# Side-chain swaps in a minibinder against a Bradyrhizobium cupin

The target was a cupin domain-containing protein from Bradyrhizobium.

Target sequence: MIDQEIVDSQIKADRFPFPSEGEITLAVRNANYTLGPVMLHLTMKPGAIIPSHLHKNVAEVLYIIDGDFINEGKQYRAGTTLHIKAGMPHGPHSTQDGCKLLVLWTERTSHEAADLDDFIVATKTVA

Starting binder sequence: MEEKWLSEKKMSLEEIKKEIKRVIDEDKNNPGNALFFIGHYVKRYAKQNGASIEEFEKILKFVKEAASTQDIEYMKKALKEVEKIE

Here is the predicted structure of the unmutated complex.
């Protein structure tokens, strides 16, 4: 066992495992994420959609690396950061030309491996 | 919650075995990524087939151990456990 975990820069992304439309891939960038925040690299191909949803157990930070990111009907450019509190519905997310995001799941209420069911499709309340 | 899209992709033991083999052969440098997706696949299979979580406890333990220790030998053990399921 070495005292340092080094994850090389080659991204081995796989299919986004949560409800979605289009081509969306996700790569987990911190090899031992059960000990701290989860860092993810998200790629959405043109026309991809992530429905409105919430996470019960994490706050979420989205940083737009590249492309166009449409959140709740508003377009955001690269360099924009979105902070989302745990339990707050957000989205839908979409892209016209494709986008890449860094995603951090923080303020986790459980130290278990990433909660495999912590993606709950939800619409924003009107009231 | 029950959503239409969750039932659109059927997960099979063969697909789980294929992914574990792919991680062992090709994805040694990204064990956290492998844990995340294999964990999802196993859980999805169990839910779709009404299987007891106990039938998959050993698989989930080995996948978690592979991530916690960064030791691919635990992935090989997970593969052997999946192969025991008919």
């Amino acid at each position: 066992m070495i005292d340092q975990e080094i994850v090389d820069s080659q991204i081995k992304a796989d299919r986004f495992p949560f409800p979605s439309e289009g081509e969306i891939t996700l790569a987990v960038r911190n090899a031992n994420y059960t000990l701290g925040p989860v860092m993810l690299h998200l790629t959405m191909k043109p026309g991809a959609i992530i429905p409105s949803h919430l996470h019960k157990n994490v706050a979420e930070v989205l940083y737009i690396i590249d492309g166009d990111f449409i959140n709740e009907g508003k377009q955001y450019r690269a360099g924009t950061t979105l902070h989302i509190k745990a339990g707050m519905p957000h989205g839908p997310h979409s892209t016209q030309d494709g986008c890449k995001l860094l995603v951090l799941w923080t303020e986790r209420t459980s130290h278990e491996a990433a909660d495999l069911d912590d993606f709950i499709v939800a619409t924003k309340t009107v009231a | 919650m029950e959503e239409k899209w969750l039932s659109e992709k059927k997960m099979s033991l063969e697909e789980i075995k294929k992914e574990i083999k792919r991680v062992i052969d090709e994805d040694k440098n990204n064990p956290g990524n492998a844990l995340f997706f294999i964990g999802h696949y196993v859980k999805r299979y169990a839910k779709q087939n009404g299987a007891s979580i106990e039938e998959f406890e050993k698989i989930l333990k080995f996948v978690k151990e592979a991530a916690s220790t960064q030791d691919i030998e635990y992935m090989k053990k997970a593969l052997k456990e999946v192969e025991k399921i008919e």

The structures and all effects on binding below are a model's predictions, presumably reasonable guesses, and none was measured.

1. The first mutant was K9→R/F36→R, changing a loop lysine and a phenylalanine in helix 3 of the binder. The starting design, which served as the first template, could not be placed reliably on the target, so neither residue had known partners. By the model, the mutant was less likely to bind, and its placement was still uncertain. Trading an aromatic ring for a charge was the more drastic swap and may have removed a useful hydrophobic surface, but the two effects could not be separated.

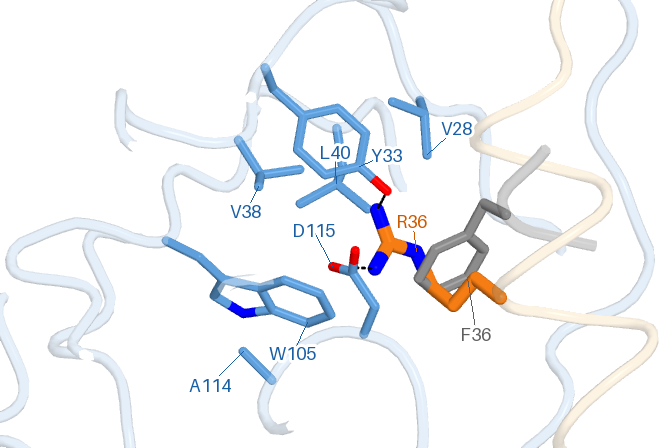
The binder's F36→R swap near target V28, Y33, V38, L40 and W105, with the old side chain in gray, the new one in orange and target residues in blue. In every panel, a dashed line is a polar contact in that particular model; the text goes by what most predictions agree on, which may be fewer bonds.

2. K47→R exchanged one basic side chain for another in binder helix 3, where the lysine had no contacts that could be trusted. Predicted affinity stayed about level, and the template was kept. The arginine did not settle the binder on the target, perhaps because it offered much the same charge and reach as before.

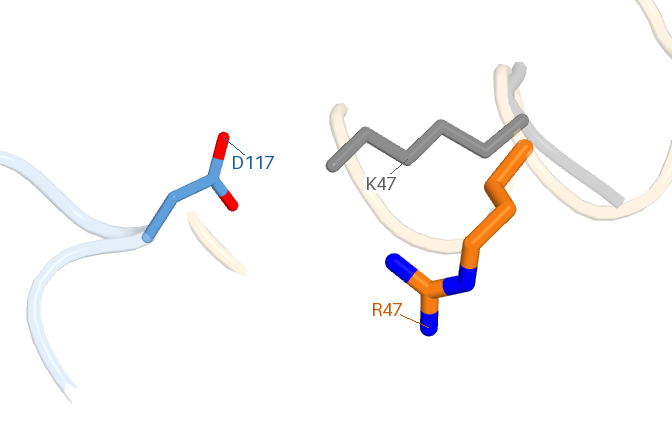
The binder's K47→R swap, shown with target D117.

3. K9→Q took the charge off the binder's loop lysine, again with no dependable picture of what it touched. The model found this mutant about as likely to bind as the template. No clear binding mode emerged, and the charge at this position seemed to matter little in that setting.

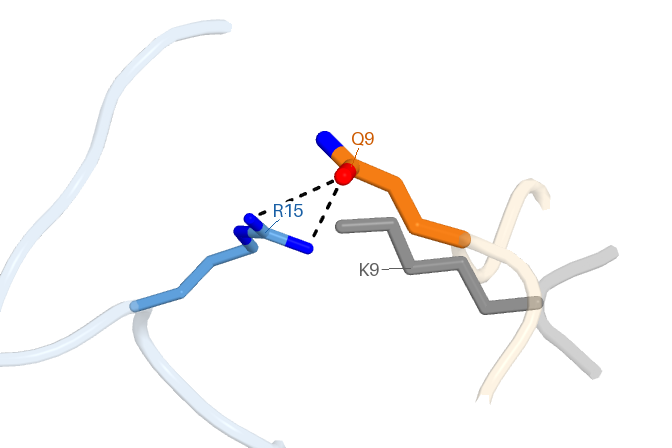
The binder's K9→Q swap beside target R15.

4. F36→Y added a hydroxyl to the helix 3 phenylalanine, whose partners were still undefined. There was no appreciable change in predicted affinity, and the docking remained ambiguous. Tyrosine preserved the aromatic ring, which may be why it was tolerated, though this said little about the fit of either residue.

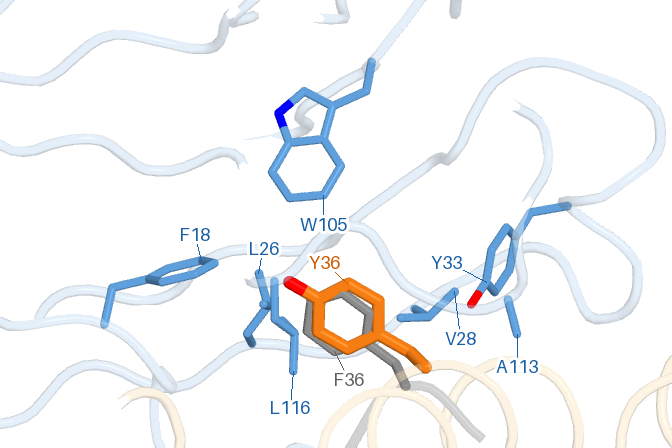
The binder's F36→Y swap among target F18, L26, V28, Y33, W105 and L116.

5. K47→D reversed the charge of binder K47, which had no established partner in the template. The modelled chance of binding hardly moved. The aspartate could not be placed against the target with any certainty either. With both arginine and aspartate making no difference, this position was apparently not what held the starting design back.

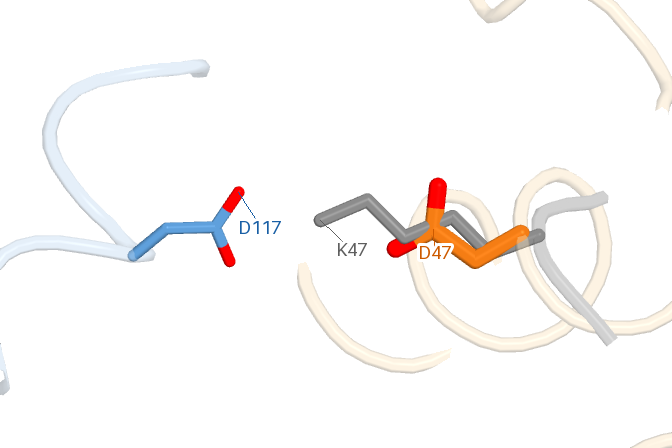
The binder's K47→D swap, shown with target D117.

6. N33→D/F37→V altered two residues one turn apart on binder helix 3, neither with assignable contacts. Predicted affinity fell, and the complex stayed poorly defined. The mutant had both turned a neutral amide into an acid and cut an aromatic side chain down to a small branched one that is less comfortable in a helix. Either could have been responsible.

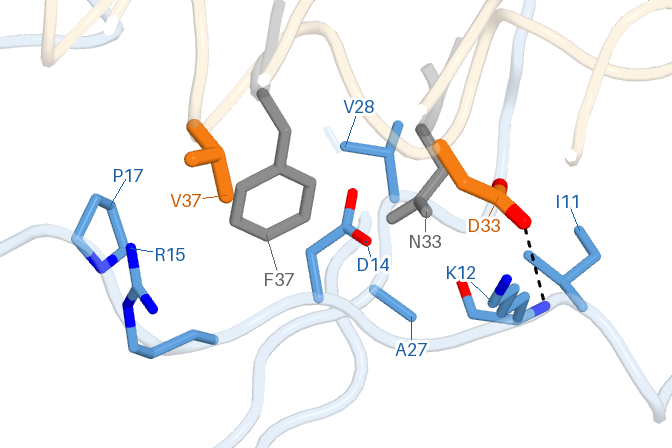
The binder's N33→D/F37→V swaps near target I11, K12, D14, R15, P17 and V28.

7. D27→N/H40→A neutralized a loop aspartate of the binder and trimmed a helix 3 histidine to a methyl group. What the old residues touched was unknown. This mutant was more likely to bind, by the model, and became the template. The binder now took up a definite position, with its A40 resting against target P17 and L116, while its N27 made no consistent contact. A small nonpolar residue plausibly let the helix approach those hydrophobic side chains more closely than a bulky, polar imidazole had. That was only an inference, since neither swap was made alone and the lost negative charge could also have helped.

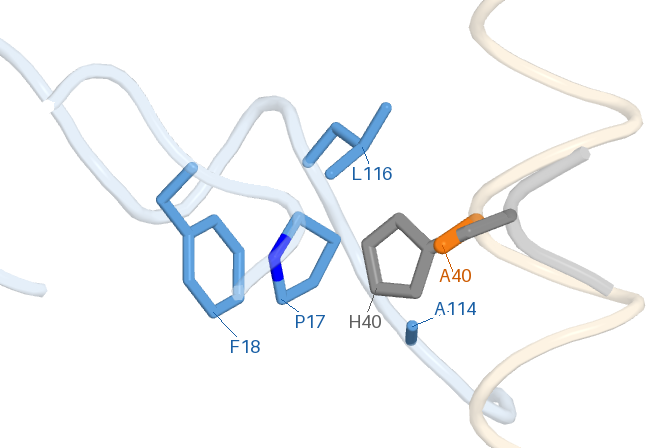
The binder's H40→A swap with target P17, F18, A114 and L116.

8. N33→R lengthened a helix 3 residue of the binder and gave it a positive charge. The asparagine had lain against target I11 and V28 and hydrogen-bonded to the backbone of target K12 and V28. The prediction was for weaker binding, so the template stood. Arginine kept the packing and the bond to V28 but lost the bond to K12, and the whole binder shifted. Binder F37 picked up target V28, while binder K43 lost a salt bridge to target D115. The arginine was probably too large to bridge the two stretches of backbone without displacing the helix.

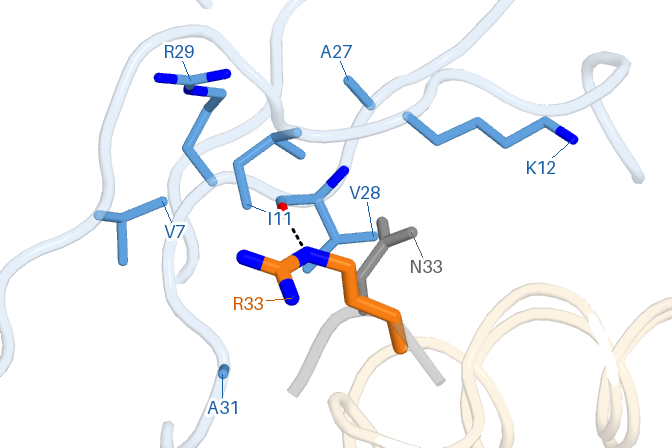
The binder's N33→R swap amid target I11, K12, A27, V28 and R29.

9. N33→Q extended the same binder asparagine by one methylene, moving the amide that had linked the backbone of target K12 and V28 next to target I11. Predicted affinity rose, and the swap was carried into the template. Glutamine held both backbone hydrogen bonds and still leaned on V28, although it no longer touched I11. Binder F36 gained contact with target V38 and a hydrogen bond from its backbone to target Y33, while binder E26 came away from target K12. The slightly longer amide seemed to preserve the polar link while letting the neighboring turn of helix seat better.

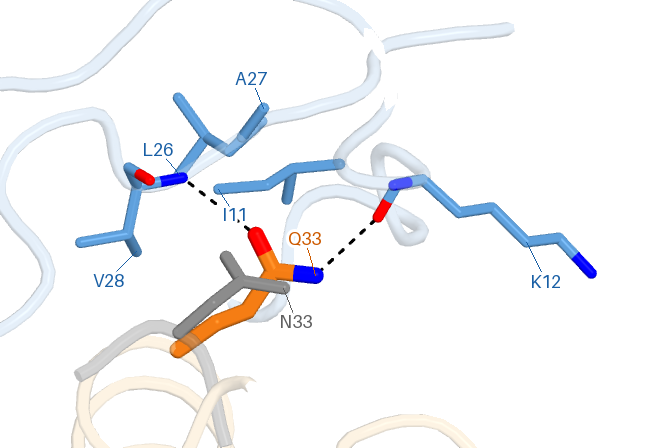
The binder's N33→Q swap with target I11, K12, L26, A27 and V28.

10. F36→I replaced a binder ring that sat in a hydrophobic pocket formed by target F18, L26, V28, V38, L40, W105 and L116. The residue's backbone also hydrogen-bonded to target Y33. Predicted affinity was essentially unchanged, and the template kept its phenylalanine. Isoleucine reached only V28, W105 and L116, and the Y33 bond was gone. Elsewhere, binder L60 and K64 met target A114 and A113, respectively, and binder Q70 bonded to the backbone of target A31. These gains may have offset the emptier pocket, which evidently could accept a smaller hydrophobic residue.

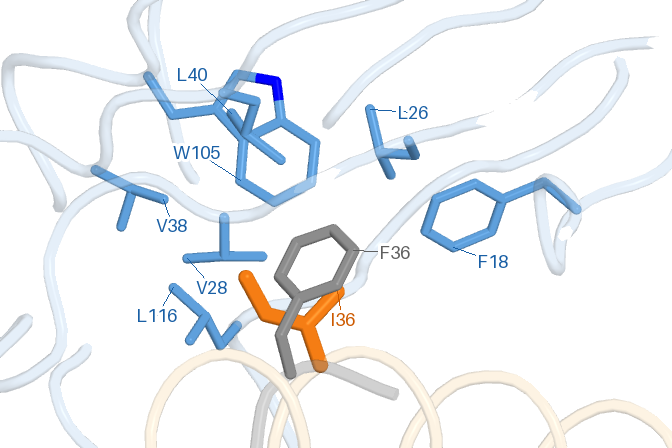
The binder's F36→I swap surrounded by target F18, L26, V28, V38, L40, W105 and L116.

11. E15→S/G39→P changed a glutamate in binder helix 2 that had no regular partner and a glycine in helix 3 that just grazed target A113. The model judged this mutant far less likely to bind. S15 stayed out of contact, P39 only brushed target E112, and the binder moved. Its K4, W5 and L6 made new contacts with target R15, F18 and P17, respectively, but its G32 lost a backbone hydrogen bond to target Y33 and its F36 parted from target F18. Proline lacks the amide hydrogen that a helix needs, so distortion of helix 3 was the likeliest explanation, though the serine could not be cleared.

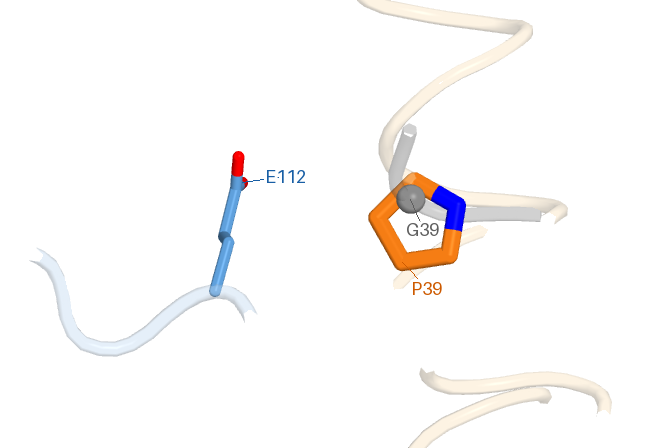
The binder's G39→P swap near target E112, with the old binder laid onto the new pose.

12. Q33→E/K64→R involved helices 3 and 4 of the binder. Q33 had packed against target V28 and bonded to the backbone of target K12 and V28, while K64 had lain on target T34 and formed a salt bridge with target E112. Affinity dropped in the prediction. E33 retained its contacts with V28 but not the bond to K12, and R64 kept the salt bridge but left T34. Each swap had given something up, so this mutant alone could not show which mattered more.

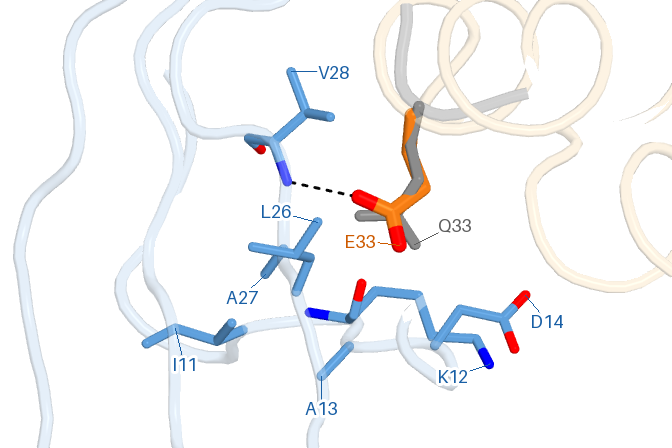
The binder's Q33→E swap near target I11, K12, D14, L26 and V28.

13. L60→I moved the branch point of a leucine in binder helix 4 that made only a glancing contact with target A113. By the model, binding was neither more nor less likely, and leucine was retained. The isoleucine had no persistent contact with the target. Binder K43 came to rest on target L116 and binder F36 lost target V38, small adjustments that fit a position at the rim of the interface.

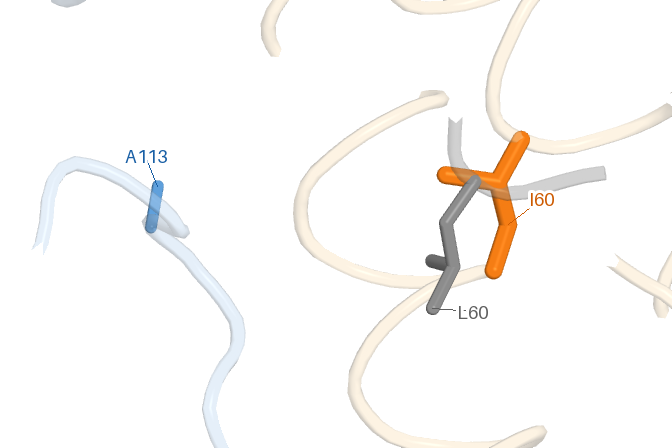
The binder's L60→I swap beside target A113.

14. Q33→E was made on its own, putting a carboxylate in place of the binder amide that bridged the backbone of target K12 and V28. Predicted affinity fell sharply. The glutamate kept only the hydrogen bond to V28, losing both the packing there and the bond to K12. It has nearly the shape of glutamine, but it cannot donate a hydrogen bond to a backbone carbonyl, and its charge is costly to shield from water. The site therefore appeared to want a neutral amide, consistent with the arginine result and with the aspartate in mutant 6. The contacts did not clearly explain why the loss was milder when K64→R was also present.

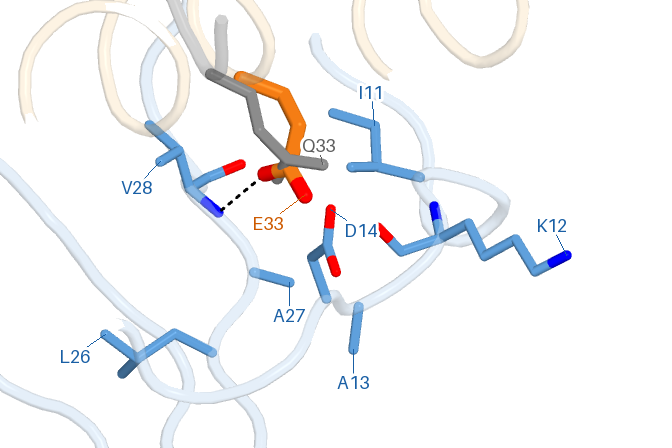
The binder's Q33→E swap as a single change, with target I11, K12, D14, L26 and V28.

15. K43→G removed a whole side chain from binder helix 3. The lysine had packed against target A114 and D117, hydrogen-bonded to the A114 backbone and formed a salt bridge with D117. The mutant was more likely to bind, according to the model, and took over as the template. Glycine made only faint contact with A114 and D117, but its neighbors stepped in. The backbone of binder R44 hydrogen-bonded to target D117, and binder K47 engaged D117 through a salt bridge and a hydrogen bond to the target backbone. For all its contacts, the lysine had probably been propping the helix away from this part of the target.

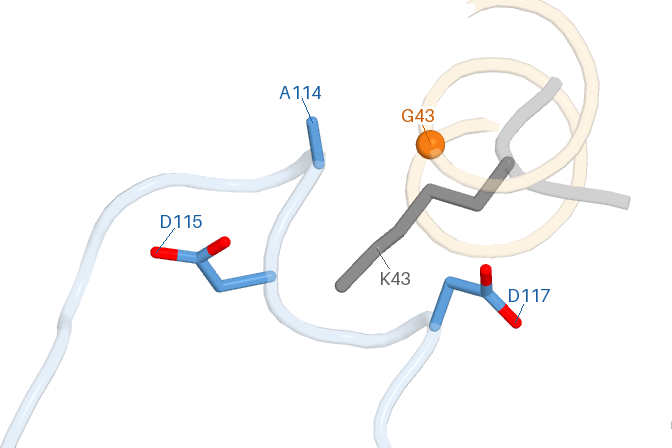
The binder's K43→G swap with target A114, D115 and D117.

16. E8→I put a hydrophobic side chain in place of a binder loop glutamate that rested on target P19. Predicted affinity held steady, and the swap was not kept. Isoleucine rested on the same proline. The nonpolar stem of the glutamate presumably already supplied what this contact needed.

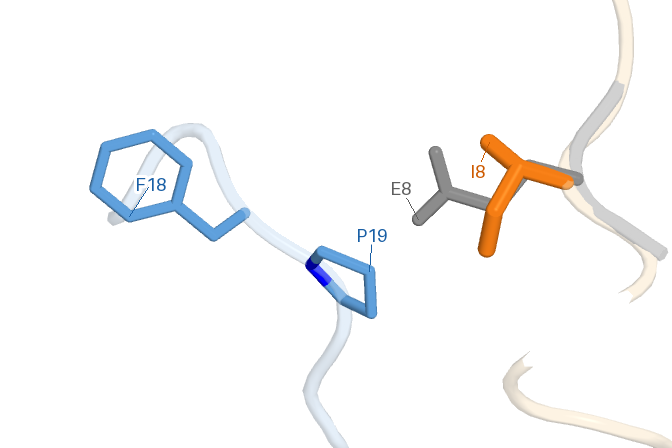
The binder's E8→I swap next to target F18 and P19.

17. K4→H replaced a lysine in binder helix 1 that formed a salt bridge with target E21. The model saw little difference in the likelihood of binding, leaving the template as it was. The shorter, mostly neutral histidine only skimmed E21, while binder W5 gained a contact with target I49. Either the salt bridge was worth little, as is common at a protein surface, or the extra packing made up for it.

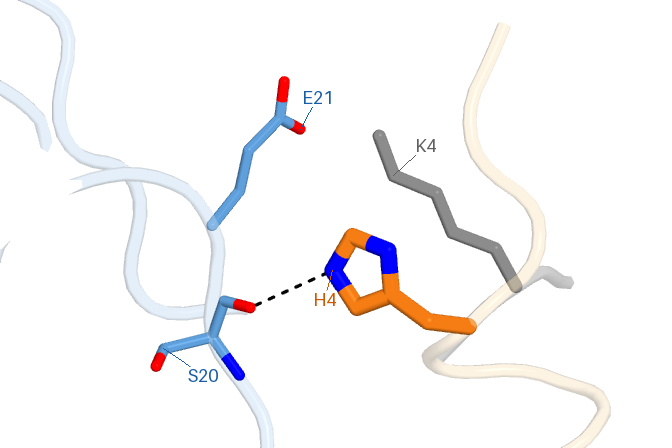
The binder's K4→H swap near target S20 and E21, with the old binder laid onto the new pose.

18. R44→K/S68→A made conservative changes in binder helices 3 and 4. R44 had packed against target D117 and hydrogen-bonded to it through its own backbone, while S68 had scarcely reached target N32. Predicted affinity remained about the same, and neither swap was adopted. K44 lost the packing but kept the backbone bond, which does not require a particular side chain, and A68 was as marginal as the serine. The pair apparently left the important interactions intact.

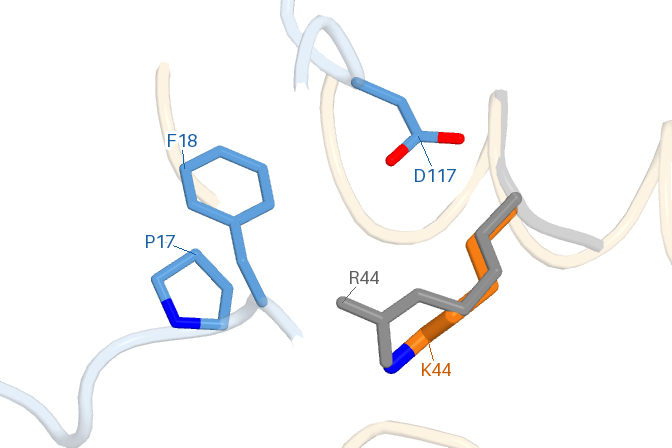
The binder's R44→K swap with target P17, F18 and D117.

The best design overall was mutant 15, carrying D27→N/N33→Q/H40→A/K43→G. By the model, it was far more likely to bind than the starting design, and its interface was predicted with confidence.

Final binder sequence: MEEKWLSEKKMSLEEIKKEIKRVIDENKNNPGQALFFIGAYVGRYAKQNGASIEEFEKILKFVKEAASTQDIEYMKKALKEVEKIE

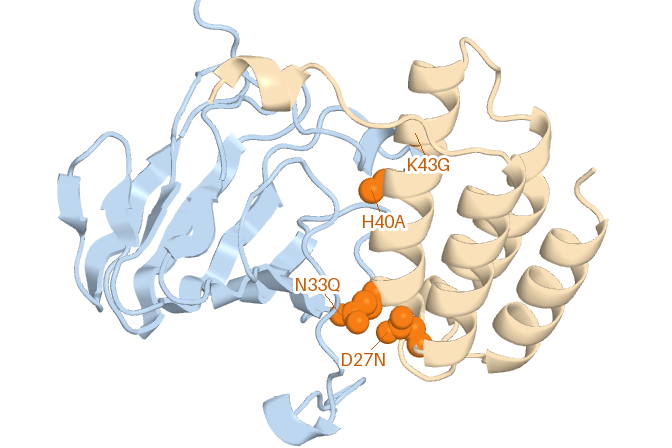
The whole final complex, with the target in pale blue, the binder in pale orange and the side chains that differ from the start as orange spheres.

The predictions favored a binder that laid helix 3 closely against the target. At binder position 33 they preferred a neutral amide, glutamine above asparagine, to bridge the backbone of target K12 and V28. Position 36 suited a hydrophobic residue in the pocket around target V28, W105 and L116, where phenylalanine made the fuller contact but isoleucine did about as well. Binder F37 and Y41 covered target P17. Small residues were favored further along the helix: alanine at 40, against target F18 in the final model, although it was never tested apart from D27→N, and glycine at 43, which appeared to let the binder's R44 backbone and K47 reach target D117.

Around this core, binder W5 lay on target P19, P51 and V121, and binder E19 and R22 paired with target R15 and D14, though none of these binder residues was varied. The swaps tried at binder positions 4, 8, 44, 60 and 68 made little predicted difference. The predictions argued against a charge of either sign at position 33, above all glutamate, and against a long lysine at 43. With less certainty, because these came in paired swaps, they also disfavored arginine at 36, valine at 37, histidine at 40 and proline within helix 3.